The target is a DUF1659 domain-containing protein from Romboutsia.

Target sequence: MAVTVLNNPAGLRLKFDLGKDDLTGKTKVKSKTFSNVKYNASNEDVYEVASAIESLQEYPVLEVAKIDNTTLA

Starting binder: SIEAFIEILMEYLKKNFGVPKKNAKNLKALFKQLLSDGDFADIFAGEGLKDDDDDEEKIKKWIKKNDKAFKKLAKVAKKQ

All structures and binding changes described here were predicted by computation, and none was observed in an experiment.

## Round 1: positions 44 and 66

The first replacements were F to A at position 44 and N to W at position 66, and predicted affinity fell sharply. In the starting binder, loop residue F44 lay against the target's L56 and Q57, and N66, in helix 4, also touched L56. The variant could not be placed reliably on the target. Losing a ring, adding a bulky one or both may have been responsible. The starting design remained the running best.

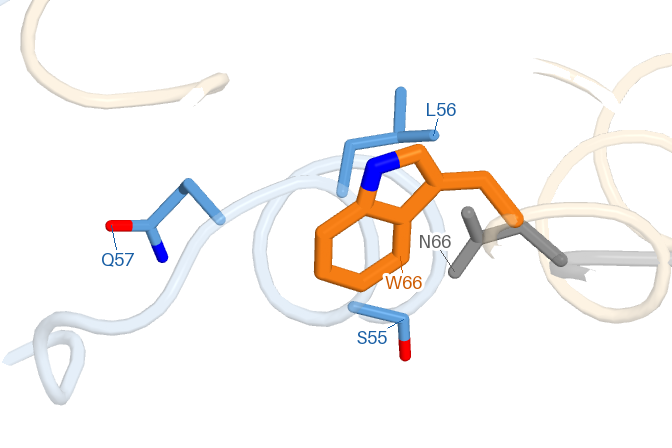
N to W at position 66 beside the target's S55, L56 and Q57, with the old side chain gray, the new one orange and target residues blue. Throughout, dashed lines are the polar contacts of just the one model drawn; a bond that most other predictions lack is treated as absent in the text.

## Round 2: position 70

F to Y at position 70 was strongly disfavored by the calculation. The binder's F70, in helix 4, had rested on the target's L56. Tyrosine added only a hydroxyl, yet in this background no trustworthy complex emerged, leaving no contacts to explain the result. The replacement was dropped.

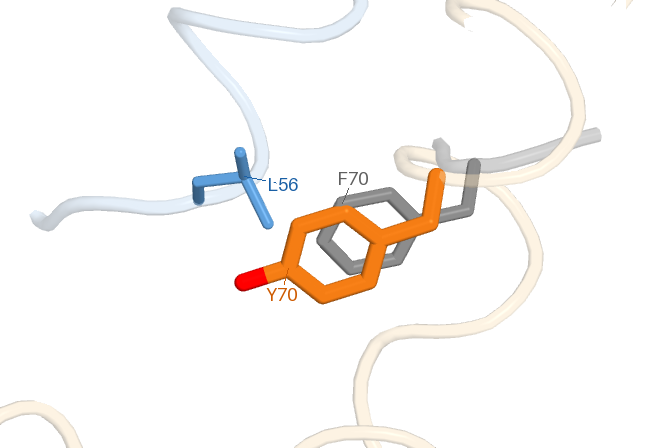
F to Y at position 70, with the target's L56.

## Round 3: position 39

With D to E at position 39, predicted affinity was essentially unchanged. Either acid, projecting from the binder's helix 3, lay against the target's K30 and formed a salt bridge with it. The flexible lysine could presumably accommodate both lengths. D39 stayed.

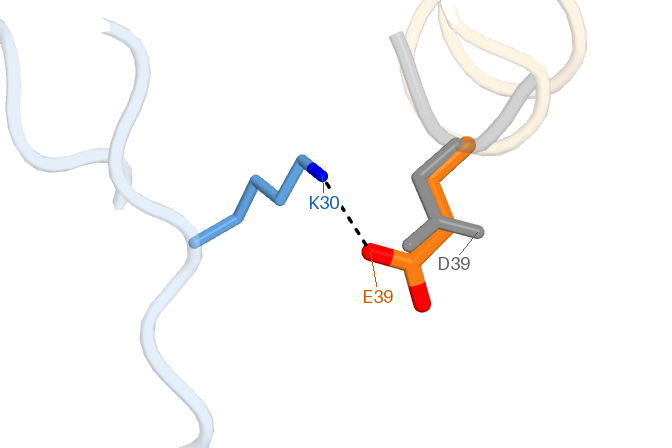
D to E at position 39, with the target's K30.

## Round 4: position 66

N to I at position 66 made the design much less likely to bind, by the model. A hydrophobic residue might seem a natural partner for the target's L56, but the variant had no dependable bound structure. As isoleucine came alone and tryptophan had fared similarly in company, the site may have needed asparagine's polarity or compact shape. N66 was retained.

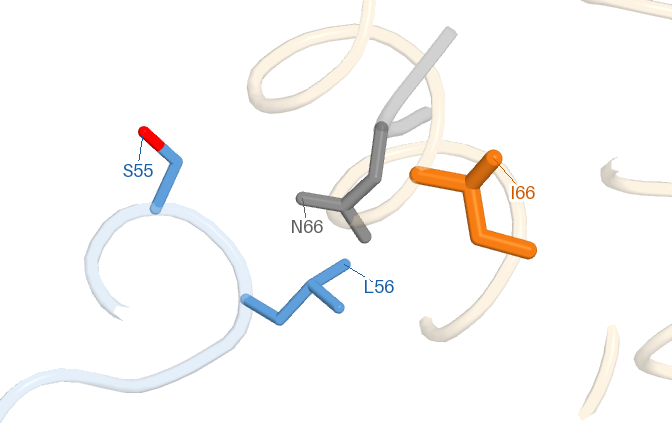
N to I at position 66, with the target's S55 and L56.

## Round 5: position 43

After I to A at position 43, the design was expected to be a stronger binder. The isoleucine in helix 3 had touched the target's L18, Q57 and Y59, whereas alanine touched only Y59. Elsewhere, the binder's D37 settled against the target's K30 and K32, and its Q33 gained a hydrogen bond to the backbone of the target's T33. The smaller side chain may have let neighboring residues seat better. This became the running best.

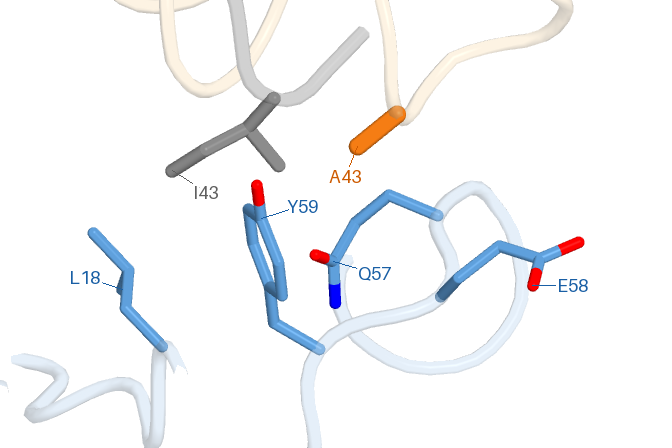
I to A at position 43, with the target's L18, Q57, E58 and Y59.

## Round 6: position 37

Predicted affinity fell steeply on replacing D with K at position 37. This loop aspartate had formed salt bridges with the target's K30 and K32, while the new lysine held no lasting contact. Facing a positive patch with another positive charge probably traded attraction for repulsion. The binder's Q33 also shifted its hydrogen bonding from the target's T33 to S35, and its N26 let go of the target's N36 backbone. D37 was kept.

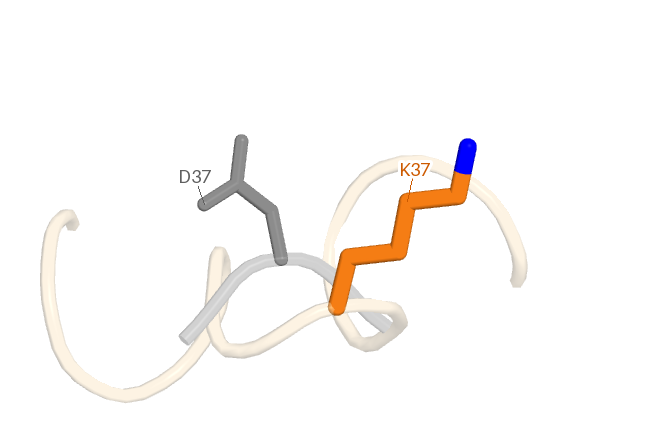
D to K at position 37, with the old binder laid onto the new pose and no target residue near enough to draw.

## Round 7: positions 3 and 45

E to S at position 3, together with A to K at position 45, was favored by the calculation. Position 3, in helix 1, had no persistent contact before or after. The binder's loop position 45, previously unengaged, now lay against the target's L56 and Q57 and made a main-chain hydrogen bond with L56. The binder's A43 and Q80 gained hydrogen bonds to the backbones of the target's E58 and K38, respectively. The new contacts suggested a role for position 45, but neither replacement was isolated. Both entered the running best.

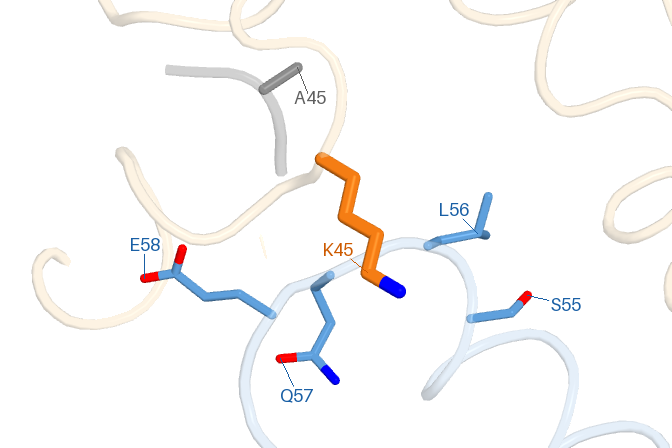
A to K at position 45, with the target's S55, L56, Q57 and E58.

## Round 8: positions 44 and 70

Combining F to L at position 44 with F to I at position 70 gave what was expected to be a weaker binder. Both rings had pressed on the target's L56, and F44 on Q57 too, but the smaller side chains only grazed these residues. Hydrophobicity alone seemed insufficient without the reach of a ring, although the cost could not be divided between the positions. Neither replacement was kept.

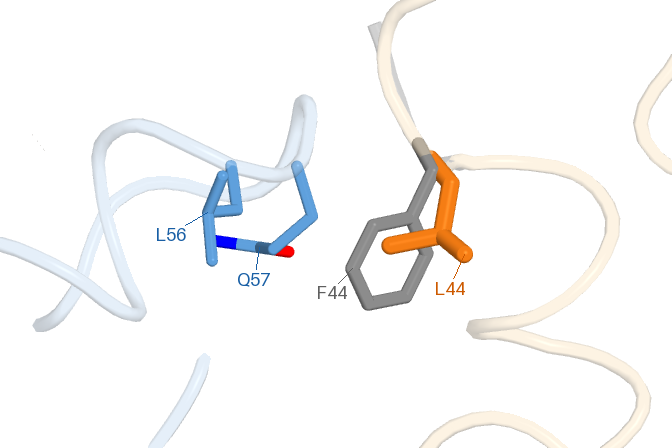
F to L at position 44, with the target's L56 and Q57.

## Round 9: position 45

The calculation was indifferent to K to Q at position 45. The binder's glutamine touched the target's E58, giving up the lysine's packing on L56 and Q57 and its main-chain hydrogen bond. Neither those contacts nor the positive charge appeared essential. The running best kept K45.

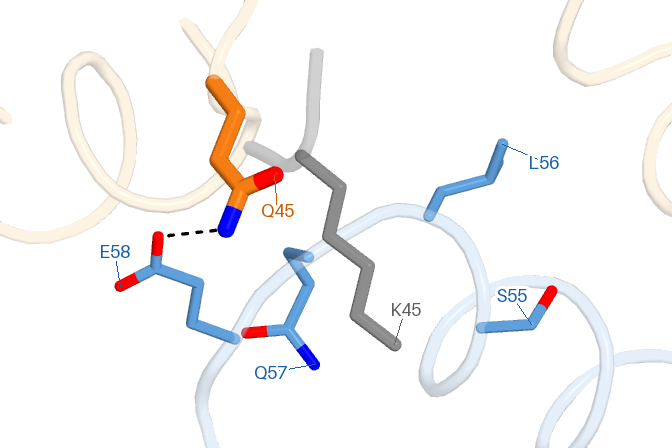
K to Q at position 45, with the target's S55, L56, Q57 and E58.

## Round 10: positions 30 and 43

L to I at position 30 and A to I at position 43 together left predicted affinity about level. In the binder's helix 2, I30 covered the target's F34 and I53 as leucine had. The restored I43 touched the target's Q57 instead of E58 and Y59, and the main-chain bond to E58 disappeared. Given round 5, a penalty might have been anticipated, but the other replacement or the changed background could have offset it. Neither was carried forward.

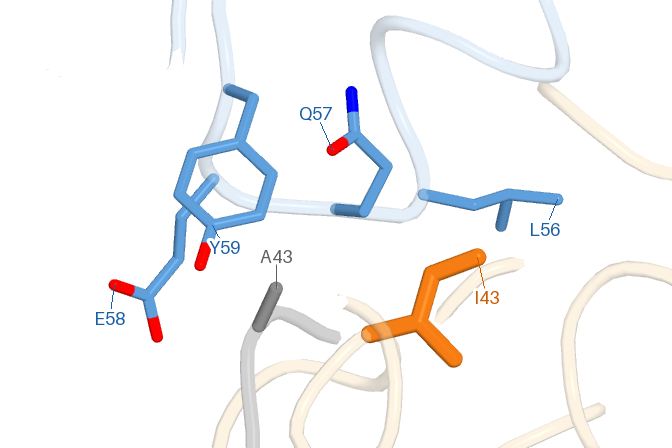
A to I at position 43, with the target's L56, Q57, E58 and Y59.

## Round 11: position 45

With K to R at position 45, the design was about as likely to bind, by the model. Arginine preserved the charge but kept no regular contact with the target, losing those with L56 and Q57. Like glutamine, it suggested a tolerant loop position whose contacts were dispensable. Lysine remained.

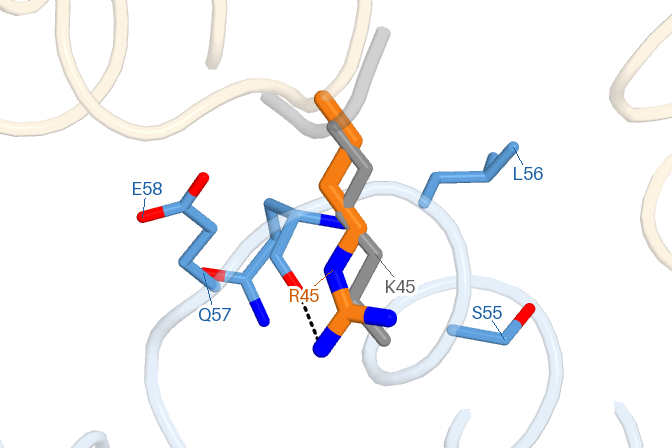
K to R at position 45, with the target's S55, L56, Q57 and E58.

## Round 12: position 40

F to L at position 40 made little difference to predicted affinity. From helix 3, leucine still reached the target's F16, K30 and K32, though not Y59, and the binder's D39 lost its backbone hydrogen bond to Y59. New packing elsewhere, including the binder's L34 on the target's I53, may have compensated in this background. F40 stayed.

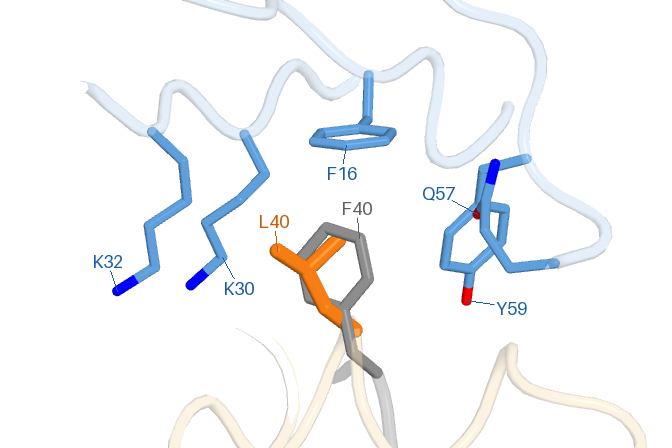
F to L at position 40, with the target's F16, K30, K32, Q57 and Y59.

## Round 13: position 66

The variant with N to V at position 66 was expected to be a far weaker binder. The asparagine had touched the target's L56, and with valine no convincing bound arrangement was found. Valine is small, so bulk alone seemed an unlikely explanation. Tryptophan, isoleucine and valine all lacked asparagine's polar amide, which may have supported the binder's local structure. N66 remained.

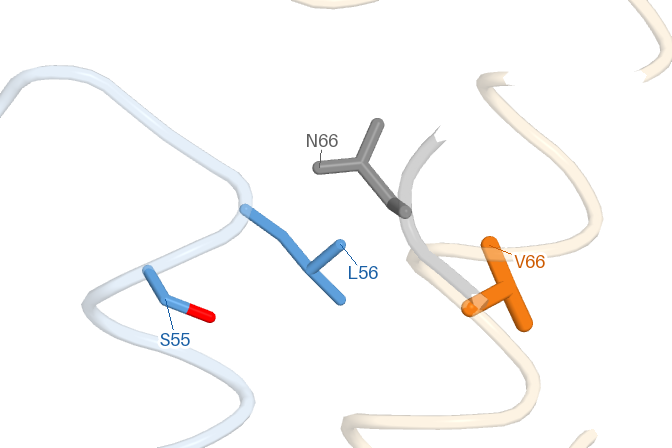
N to V at position 66, with the variant laid onto the earlier design's pose beside the target's S55 and L56.

## Round 14: position 70

F to Y at position 70 was tried again, now on the design carrying S3, A43 and K45, and predicted affinity rose. Tyrosine kept the ring against the target's L56, and the binder's K45 gained a hydrogen bond to the backbone of the target's S55. Some packing was lost, including the binder's W62 on L56 and F44 on Q57. The contacts did not explain the reversal from round 2, though the intervening replacements may have changed how the hydroxyl was accommodated. This became the running best.

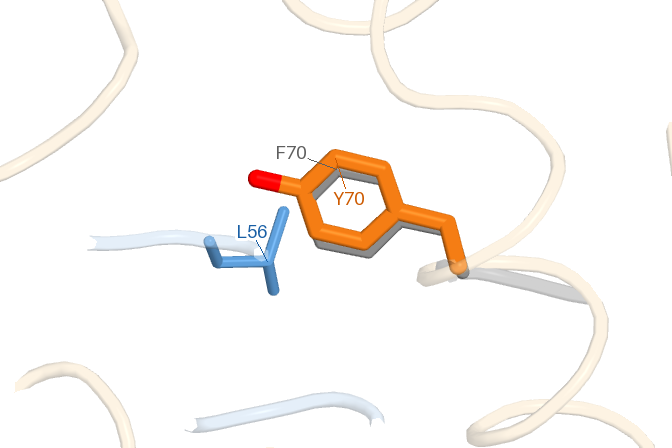
F to Y at position 70, with the target's L56.

## Round 15: position 40

Repeated with Y70 in place, F to L at position 40 was disfavored by the calculation. Leucine touched the same target residues as phenylalanine, F16, K30, K32 and Y59, but the binder's D39 again lost its backbone hydrogen bond to Y59. That loss had been tolerated in round 12, so it could not be the whole explanation. The ring's value appeared to depend on background, and F40 was retained.

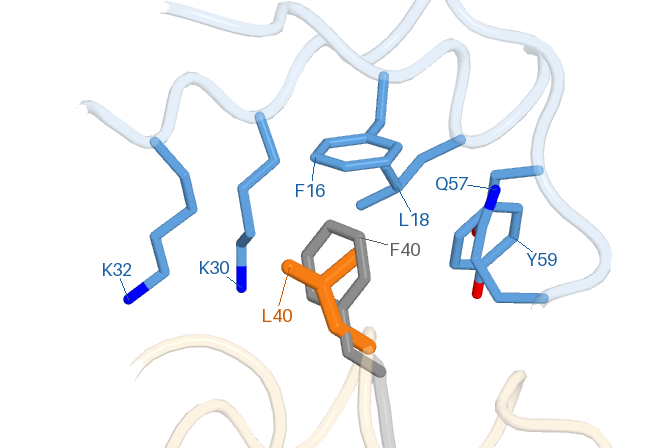
F to L at position 40, with the target's F16, L18, K30, K32, Q57 and Y59.

## Round 16: position 75

Predicted affinity held steady with K to R at position 75. The lysine in helix 4 had no stable partner on the target, whereas arginine formed a salt bridge with the target's E48. A bridge at the edge of an interface often gains little over each charge's interaction with water, which may have applied here. The replacement was not adopted.

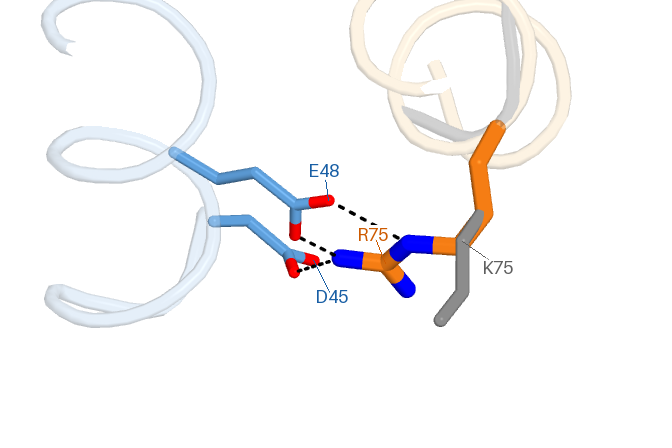
K to R at position 75, with the target's D45 and E48.

## Round 17: positions 53 and 75

Pairing D to G at position 53 with K to R at position 75 made the design less likely to bind, by the model. R75 formed salt bridges with the target's D45 and E48, while the binder's loop position 53 stayed clear of the target in both forms. Since R75 alone had been neutral, the glycine was the likelier cause, perhaps by loosening the loop. Both were discarded.

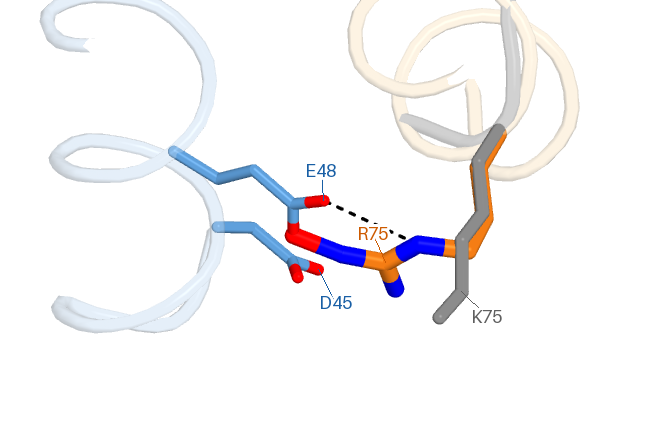
K to R at position 75, with the target's D45 and E48.

## Round 18: position 31

F to M at position 31 brought a large fall in predicted affinity. Methionine, in helix 2, still touched the target's L56, but the binder's F40 came away from the target's K30 and its Q80 lost a hydrogen bond to the K38 backbone. Some new packing appeared elsewhere without making up for it. The rigid ring may have braced the binder around L56 in a way a flexible chain could not. F31 was kept.

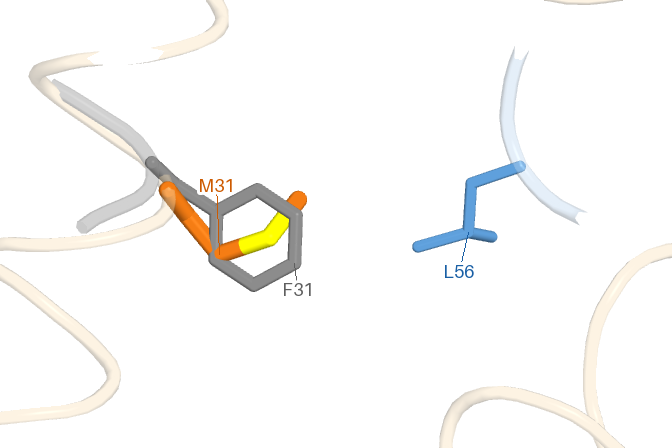
F to M at position 31, with the target's L56.

## The final design

The best design overall came from round 14 and carried E to S at position 3, I to A at position 43, A to K at position 45 and F to Y at position 70. It was expected to be a far stronger binder than the start, and its interface was modelled with confidence.

Final binder: SISAFIEILMEYLKKNFGVPKKNAKNLKALFKQLLSDGDFADAFKGEGLKDDDDDEEKIKKWIKKNDKAYKKLAKVAKKQ

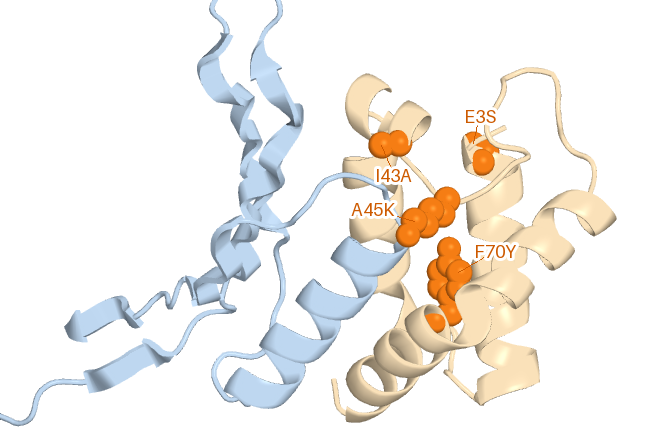
The whole final complex, with the target pale blue, the binder pale orange and side chains that differ from the start as orange spheres.

## What the predictions favored

The predictions favored enclosing the target's L56 with aromatic residues at binder positions 31, 44 and 70, alongside asparagine at 66. The binder's A69, L73 and V76 continued the hydrophobic contact along the target's helix at A52 and V49, and its K79 paired with the target's D45, though none of these was varied.

On the target's strands, the calculation favored an acid at binder position 37 facing K30 and K32, and accepted either acid at 39. Phenylalanine was the safer choice at 40, and leucine or isoleucine at 30 covered the target's F34 and I53. Alanine was preferred at 43 when tested alone, while 45 accepted lysine, glutamine or arginine.

The predictions argued against a positive charge at binder position 37, hydrophobic residues at 66, trading away the rings around the target's L56 and, probably, glycine at 53. An extra salt bridge from position 75 brought no computed gain. Outcomes at positions 40 and 70 changed with background, so Y70 was favored only in the company of the earlier retained replacements.